Scientist: We have a target, a 4'-phosphopantetheinyl transferase domain-containing protein from Aquimarina, and an antibody Fv to improve against it.
Target sequence: MIGNDIVDLELAKKQSNWQRKGWLQKIFTETEQQLILDSCKPELQVWKFWSMKEACYKAHQRCLAHSPRYNPLSFECALNGLISIQGEQYRSIVESTGQYVYSVAKKIPLPYTSKIFDTKVDLKVKLSEFVTMSSNNISSVHITKDQNNIPQLLVNAKTMKYPFSFTNHGKYAAFAITI
Starting Fv, VH then VL: VH: QVQLVQSGAEVKKPGSSVKVSCKASGGSISDYVFGWVRQAPGQGLEWVGSVIPAYDLTNYARKFQGRVTITADKSSNIAYMELTSLRFEDTAVYYCARYEVFERGSNTGSSGLSLRVWGQGTTVTVSS VL: QSALTQPPSASGSPGQSVTISCTGTYNNVGYGYFVSWYQQHAGKVPKLMIFEDSKRASGVPDRFSGSKSGNTASLTVSGLQAEDEADYYCSSSVNSPLYQVFGGGTKLTVL

This is the structural model for those sequences.
């Protein structure tokens, strides 16, 4: 299973005061807090760990038969991209620029494609276009959500479920899909 | 040490079917992508299709669509390729191979795939 | 049609350099999908030589190098040796990472 999260750094700066007393302790473990404060760019490290936790939560809930409550303190992030939750490990790739932070998390090292858009787009349309282009055997693509609000992809009216995830924040949108 | 061991040679009549097995060792097939490649006598390599066992997701080359079925049995750690309505030109060595997935240091774009581990090949002869 | 085009043959004398081309289209090599190169000696299974356009697989000599520009990938064998005589195949994805295609192959002869 796969999950992603993007953070528009300019918007995040306007939306959050990460230096407010108690803010870090609510979200990050003591180890993560120390890593943030030891960073040469502590604010950037905040959003790196934030996006890792959000991406991993999406990947983790897609592995479960139910949608667990999100508790960011349950996710332990390392600088090398490893994320631990309840004895399980996820691997993430974290990409940062001066403008955004983007994390993709997955448990199994399987192939995926990911695209970022720097304008408002309809991600369902963009993903459907990509999936349709990916094989000459595809005549229909539908994107729906299950009862846990997890996105599902139906190909040729069949329940062929490609694991995928959508994210948006500020002016950025992205999809990641295992194809 | 990952190894792929394929079933033995087959001689088949036109119009029949063949099912080639590929047993993986040194890891679960649910962690990998598997591909099938064939080579007719004196000819080049030809991609037949692939499977992601964890997602039961397959892709087939257009020329085999409708005649090929690639499956995986996770409990036995065996992948299969079945080719139906056999023709004389289906005479070939059929290889299974395990993909190596390599990822960029960036999320933008697609994962790369290459065939790192190859089975020994299975000769299928279609003859009257 | 997403064929990868290779010359059917190439040759060189020991110690020379030989370059084998692999020309694709906008929906494979030109789209930016990675190219891999495989070596196959007569009667043997194929062996991965180059992946990710230019990275050598483990145990492959550094006289093998790969490159890519636009729609064309290239395999260069420098310091040609007798054991380099083999068939060479390029491969790439087409339209999606899971759909693969091979070039027609190049028979490299060492003179």
């Amino acid at each position: 299973m796969i999950g992603n999260d993007i953070v528009d750094l300019e918007l995040a700066k306007k939306q959050s005061n990460w230096q407010r007393k108690g803010w870090l302790q609510k979200i990050f473990t003591e180890t993560e807090q120390q890593l943030i404060l030891d960073s040469c760019k502590p604010e950037l490290q905040v959003w790196k760990f934030w996006s890792m936790k959000e991406a991993c939560y999406k990947a983790h809930q897609r592995c479960l038969a139910h949608s667990p409550r999100y508790n960011p303190l349950s996710f332990e992030c390392a600088l090398n991209g490893l994320i631990s939750i309840q004895g399980e490990q996820y691997r993430s790739i974290v990409e940062s620029t001066g403008q955004y932070v983007y994390s993709v998390a997955k448990k199994i090292p399987l192939p995926y494609t990911s695209k970022i858009f720097d304008t408002k787009v309809d991600l369902k349309v963009k993903l459907s276009e990509f999936v349709t282009m990916s094989s000459n055997n595809i005549s229909s693509v539908h994107i729906t959500k299950d009862q846990n609000n997890i996105p599902q992809l139906l190909v040729n009216a069949k329940t062929m479920k490609y694991p995928f995830s959508f994210t948006n924040h500020g002016k950025y949108a992205a999809f990641a899909i295992t194809i | 040490q990952v190894q792929l061991v394929q079933s033995g040679a087959e001689v088949k009549k036109p119009g029949s079917s063949v099912k080639v097995s590929c047993k993986a060792s040194g890891g679960s097939i649910s962690d990998y992508v598997f591909g099938w490649v064939r080579q007719a006598p004196g000819q080049g390599l030809e991609w037949v299709g692939s499977v992601i066992p964890a997602y039961d997701l397959t892709n087939y080359a257009r020329k085999f669509q409708g005649r090929v079925t690639i499956t995986a049995d996770k409990s036995s750690n065996i992948a299969y390729m079945e080719l139906t309505s056999l023709r004389f030109e289906d005479t070939a060595v059929y290889y299974c191979a395990r993909y190596e997935v390599f990822e960029r240091g960036s999320n933008t774009g697609s994962s790369g795939l290459s065939l790192r581990v190859w089975g020994q090949g299975t000769t299928v002869t279609v003859s009257s | 049609q997403s064929a990868l085009t290779q010359p059917p043959s190439a040759s060189g004398s020991p110690g020379q350099s030989v370059t084998i081309s692999c020309t694709g289209t906008y929906n494979n090599v030109g789209y930016g999908y990675f190219v891999s190169w495989y070596q196959q000696h007569a009667g043997k299974v194929p062996k991965l030589m180059i992946f990710e356009d230019s990275k050598r697989a483990s145990g492959v000599p550094d006289r093998f190098s790969g490159s890519k520009s636009g729609n064309t990938a290239s395999l260069t064998v420098s310091g040609l040796q007798a054991e380099d005589e083999a068939d060479y195949y390029c491969s790439s994805s087409v339209n999606s990472p899971l759909y693969q295609v091979f070039g027609g192959g190049t028979k490299l002869t060492v003179l």
Residues are counted straight along each chain, not by an antibody numbering scheme. How are the mutants judged, and what does the site look like?

Colleague: Everything here is computed, not measured: the complexes are modelled, and binding is inferred from how those models score at the interface. Whether any of these Fvs really binds is unknown.

In the starting model, the VH loops do most of the work. V33 in H1, I52 in H2 and V101 in H3 rest against the target's loop at L110 and P111. Further along H3, E103 forms a salt bridge with target K106, and the stretch from N107 to S111 runs beside target strands, sharing backbone hydrogen bonds with E95, Y112 and S114. VL adds Y31, S96 and P97 at the edge.

Scientist: Start in L3 with VL S96H. The serine sits against target S134. Is this replacement an upgrade over the starting design?

Colleague: No, a sideways move by prediction, so the starting design remains the incumbent. H96 keeps S134 and adds I179. The larger ring probably just reaches further, without a predicted gain.

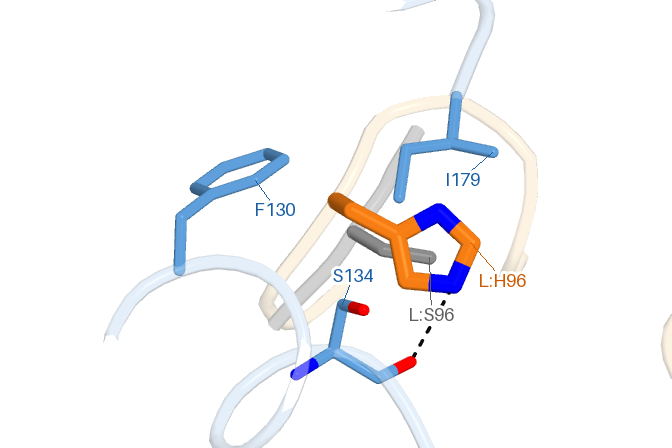
VL S96H beside target F130, S134 and I179, with the old side chain gray, the new one orange and the target's residues blue. Dashes in these pictures mark polar contacts in a single prediction; the text goes by what most predictions agree on, which may be fewer bonds.

Scientist: Next, VH L57E/VL S96A. L57, in H2, lies against target Y162 and I179; S96 still touches S134. Does the pair give better affinity?

Colleague: No, about equal predicted affinity, and the incumbent stays. E57 settles against M160, K161 and Y162 and hydrogen-bonds to the backbone of K161. A96 touches F130 and I179, and its backbone hydrogen-bonds to S134. The pose also shifts, costing V33 its P111 contact and E103 its salt bridge with K106. Perhaps gains and losses cancel; the two replacements can't be separated.

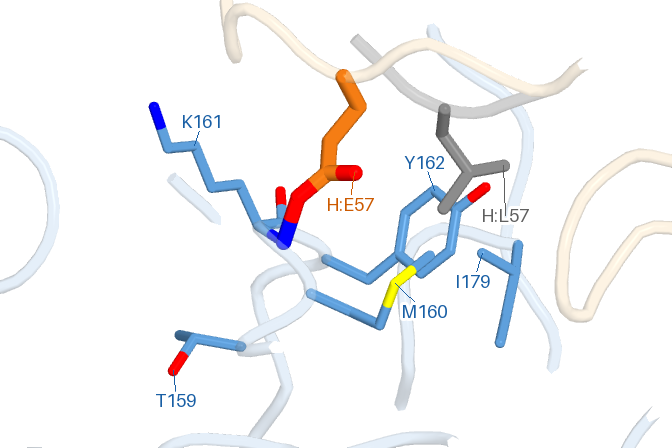
VH L57E beside target T159, M160, K161, Y162 and I179.

Scientist: Suppose VH Y32H/G109T is introduced. Y32, in H1, only grazes target L110, while G109, in H3, pairs backbone to backbone with S114. What happens to binding?

Colleague: Probably little change at all, according to the models, so the incumbent holds. H32 still grazes L110. T109 comes near S114 but loses the steady backbone hydrogen bond. That loss has no visible predicted cost here, and the contacts don't say why.

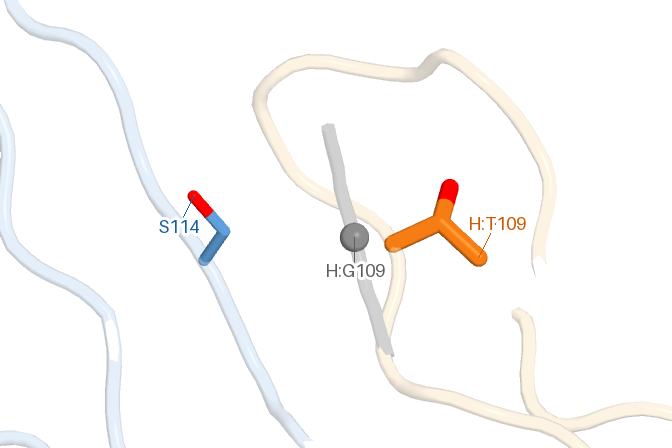
VH G109T beside target S114.

Scientist: Now VH Y55T/VL S96H. Y55, in H2, hydrogen-bonds to the backbone of target M1 and lies against L110, P163 and T178. S96 touches S134. If built, would this mutant beat the incumbent?

Colleague: Probably not; the prediction has them even, and the incumbent stays. T55 is too small to keep the tyrosine's contacts and only skims M1, K161 and P163. H96 again reaches S134 and I179. Since S96H alone was also level, Y55 may matter less in these predictions than its many contacts suggest.

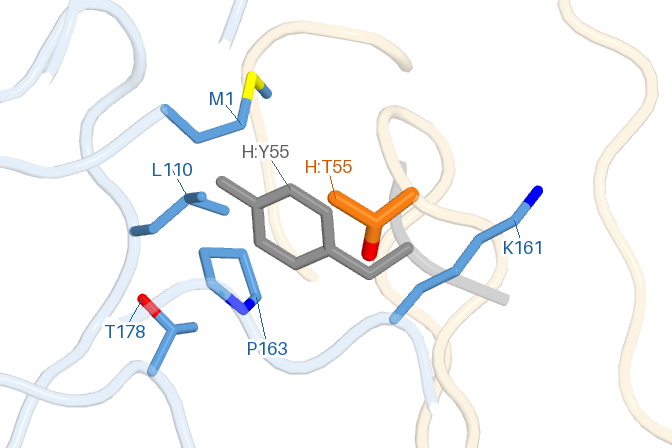
VH Y55T beside target M1, L110, K161, P163 and T178.

Scientist: Then VH E103D/N107R, both in H3. E103 touches target I93 and Y112 and bridges to K106. N107 has side-chain hydrogen bonds to Y112 and to the backbone of I93 and Y102, plus a backbone one to E95. How does the mutant stack up?

Colleague: Ahead of the incumbent, by prediction, so it takes over. D103 keeps the same neighbours and the salt bridge, as expected from a shorter side chain with the same charge. R107 keeps only the backbone hydrogen bond to E95. With contacts lost overall, the contacts don't explain the gain, and neither replacement can claim it alone.

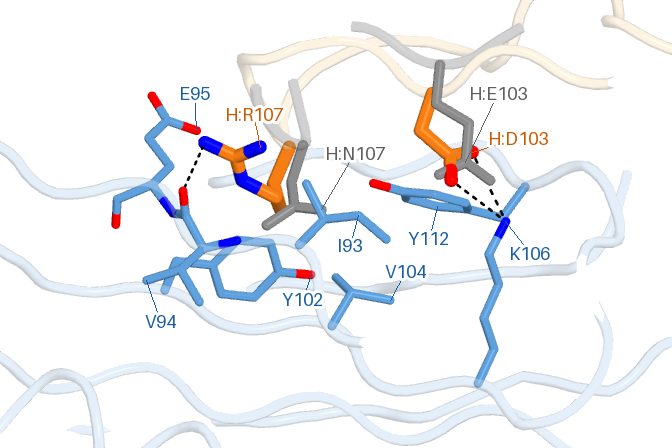
VH E103D and N107R beside target I93, V94, E95, Y102, V104, K106 and Y112.

Scientist: With D103 and R107 in place, try VH G109L/S111P. G109 pairs with the backbone of target S114. S111 lies against P111 and hydrogen-bonds with Y112 through both its backbone and its side chain. Does this weaken or strengthen the grip?

Colleague: Weakens it, by a large predicted margin, so the incumbent stays. The model can't place this mutant reliably, so there are no new contacts to read. One plausible reason is that proline stiffens the chain and lacks serine's hydroxyl, just where S111 bonds to Y112. The bulkier L109 could share the blame.

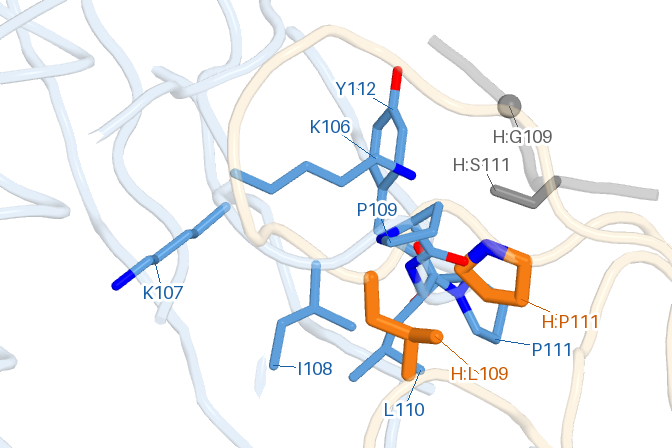
VH G109L and S111P, laid onto the earlier design's pose, beside target K106, K107, I108, P109, L110, P111 and Y112.

Scientist: Next is VH L57I/L113I. In the incumbent, L57 touches target Y162, and L113, in H3, touches P111. Is this an upgrade?

Colleague: No, it's predicted to be a sideways move, and the incumbent stays. I57 keeps Y162 and I113 keeps P111, while R62 picks up N136. Leucine and isoleucine are equally greasy and the same size, which probably explains the small effect.

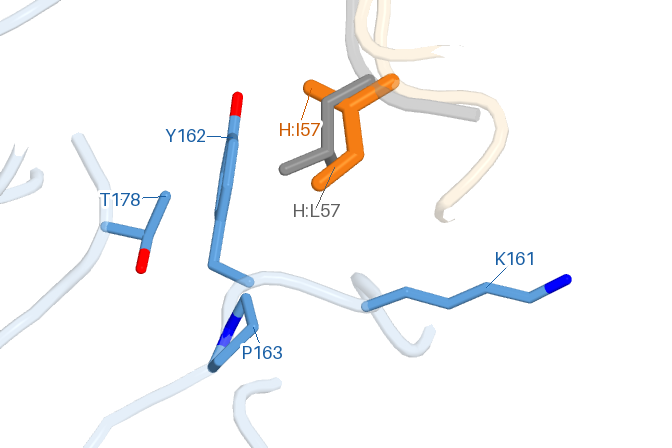
VH L57I beside target K161, Y162, P163 and T178.

Scientist: Consider VH G109R/VL Y99W. G109 still has its backbone pairing with target S114; Y99, in L3, has no steady target contact. Better affinity than the incumbent?

Colleague: Yes, better predicted affinity, so this mutant becomes the incumbent. R109 keeps the S114 pairing, forms a salt bridge with E95, hydrogen-bonds to Y100 and lies along S114 and I116. W99 now touches S135 and N136. Opposite charges meeting at E95 are a likely contributor, but the two replacements came together.

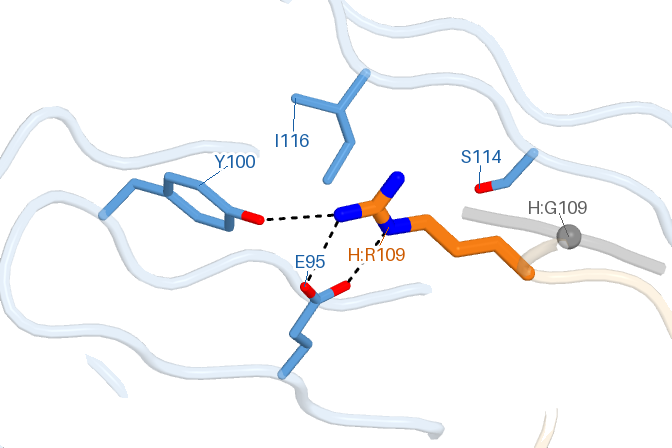
VH G109R beside target E95, Y100, S114 and I116.

Scientist: Now VH V33M/R109F. V33 rests on target P111, and R109 has the E95, Y100, S114 and I116 contacts you just listed. What would happen to binding?

Colleague: It would probably weaken, so the incumbent stays. M33 keeps P111. F109 keeps the backbone pairing with S114 and gains Y112, but a phenyl ring has no charge to offer E95, and the Y100 hydrogen bond goes too. That is a reasonable suspect, though V33M isn't cleared.

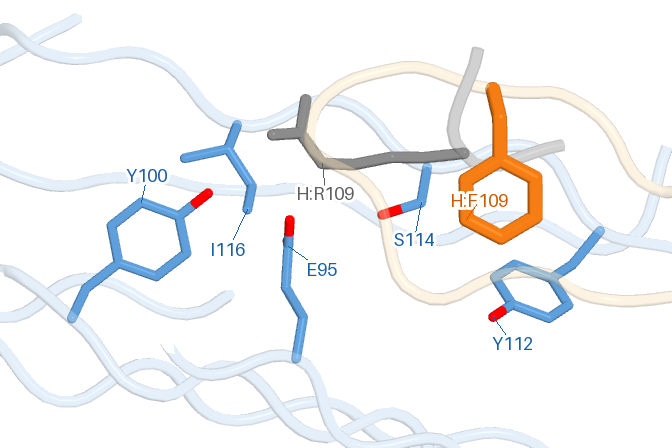
VH R109F beside target E95, Y100, Y112, S114 and I116.

Scientist: Then V33 by itself: VH V33I, starting from the same contact with target P111. If built, would it beat the incumbent?

Colleague: Probably not; it's predicted to fall short, and the incumbent stays. I33 still touches P111, but elsewhere VL Y31 loses its hydrogen bond to K115 and VL L98 loses P111. Perhaps the extra bulk nudges the neighbouring loops. Here the replacement acts alone, so the predicted loss belongs to it.

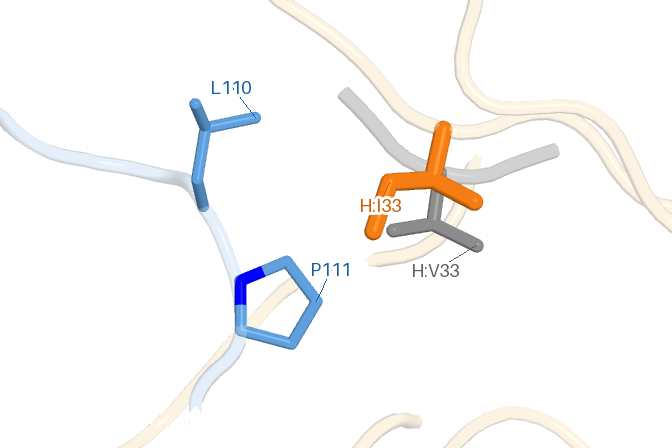
VH V33I beside target L110 and P111.

Scientist: Next, VH A54G/R104K. A54, in H2, skims target L110, and R104, in H3, has no steady target contact. How does the mutant compare?

Colleague: Roughly level with the incumbent in the predictions, so nothing is carried forward. Neither G54 nor K104 makes a steady contact. S110 gains T113, while VL Y31 loses K115. There was little contact to lose at either position, and lysine keeps arginine's positive charge.

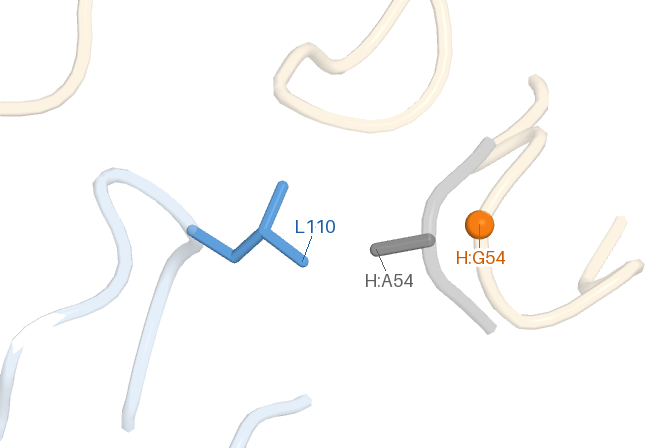
VH A54G beside target L110.

Scientist: Try VH G105P/VL W99Y, which puts the original tyrosine back in L3. G105, in H3, has no steady target contact; W99 touches target S135 and N136. Weaker or stronger grip?

Colleague: Stronger, by prediction, and this mutant is the new incumbent. P105 now rests against I93, while Y99 touches nothing steadily and Y31 loses K115. A greasy, rigid proline beside I93 may help, but the paired change prevents firm credit. The tryptophan's contacts, at least, aren't needed for this predicted gain.

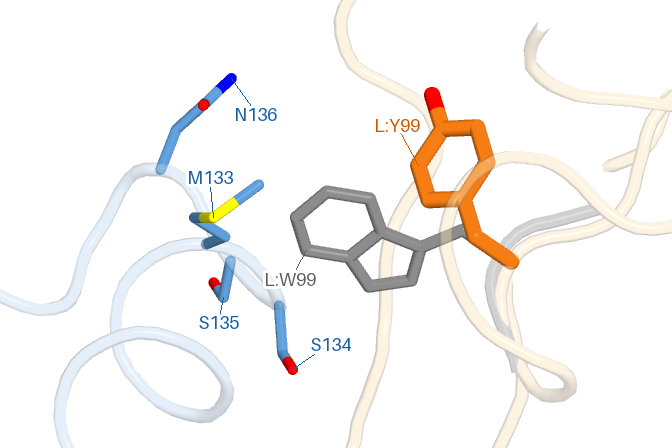
VL W99Y beside target M133, S134, S135 and N136.

Scientist: Now VH I52V/VL P97L. I52 lies against target L110 and P111; P97, in L3, brushes P111, Y112, T113 and I179. Is it an upgrade?

Colleague: No, a predicted downgrade, so the incumbent stays. V52 is smaller and merely grazes I108 and L110. L97 makes firmer contact with P111, Y112 and I179, yet the pose shifts and V33 loses P111. Less greasy contact from H2 is one possible reason, but P97L may contribute.

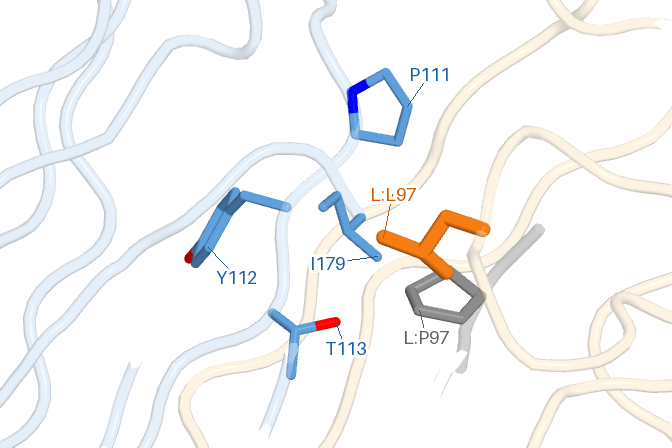
VL P97L beside target P111, Y112, T113 and I179.

Scientist: Next, VH T108E/VL L98S. T108, in H3, skims target S114, and L98, in L3, lies against P111 and I179. Better affinity?

Colleague: No, much poorer predicted affinity, and the incumbent stays. E108 only grazes S114 and K115. S98 has no steady contact, and VH L57 loses I179. Swapping a greasy leucine for a small polar serine probably hurts, but T108E could be responsible instead.

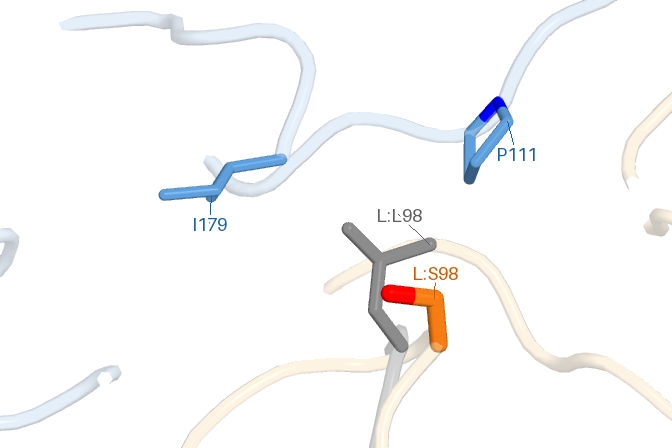
VL L98S beside target P111 and I179.

Scientist: Last, VH L57I returns, this time alone and with P105 and R109 in place. L57 touches target Y162 and I179. What would happen to binding?

Colleague: It would likely improve, so this mutant becomes the incumbent. I57 keeps both neighbours. Elsewhere, N59 hydrogen-bonds to the backbone of S134, the backbone of Y60 does so to N136, and VL S96 reaches F130. VH L113 and VL L98 lose contacts. The branched side chain may settle H2 slightly differently, though that is only an inference.

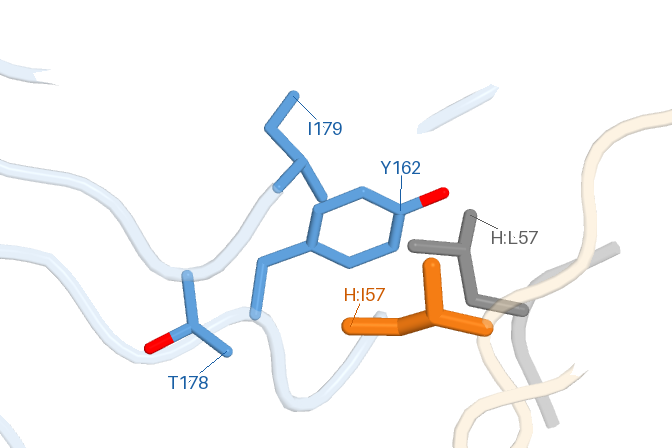
VH L57I beside target Y162, T178 and I179.

Scientist: So which design finishes best, and how does it differ from the start?

Colleague: The last incumbent, predicted to be far better than the starting design. It carries VH L57I, E103D, G105P, N107R and G109R; VL is back to its original sequence.
Final Fv, VH then VL: VH: QVQLVQSGAEVKKPGSSVKVSCKASGGSISDYVFGWVRQAPGQGLEWVGSVIPAYDITNYARKFQGRVTITADKSSNIAYMELTSLRFEDTAVYYCARYEVFDRPSRTRSSGLSLRVWGQGTTVTVSS VL: QSALTQPPSASGSPGQSVTISCTGTYNNVGYGYFVSWYQQHAGKVPKLMIFEDSKRASGVPDRFSGSKSGNTASLTVSGLQAEDEADYYCSSSVNSPLYQVFGGGTKLTVL

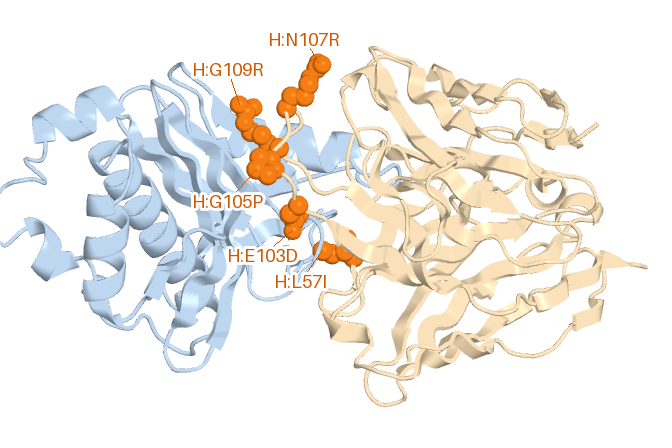
The whole final complex, with the target pale blue, the binder pale orange and the side chains that differ from the start shown as orange spheres.

Scientist: What does this target want from a binder?

Colleague: The predictions favor these choices.

Around target L110 and P111, use compact greasy side chains. VH V33 is best left alone: isoleucine was predicted worse by itself, and methionine appeared in a losing pair. Keep VH I52 too, though valine was tested only alongside P97L.

Along the target strands, match charge. An acid at VH 103 faces K106, and aspartate serves in the final design. At VH 109, arginine faces E95 and Y100. Threonine there was level, while leucine and phenylalanine appeared in losing pairs. Leave VH S111 to its hydrogen bonds with Y112, and treat proline there as a risk. Proline at VH 105, against I93, looks useful, though it was never tested alone.

At VH 57, facing Y162 and I179, isoleucine is favored in the final setting. It was only level earlier, paired with L113I, and glutamate was level in another pair, so context matters.

In VL, S96 tolerates histidine and perhaps alanine. Be wary of a polar residue at L98, but hold that loosely: the final design loses L98's steady contacts and is still predicted to improve.

Finally, don't just count contacts. N107R gave up several within a winning pair, and V33I kept its own and still lost.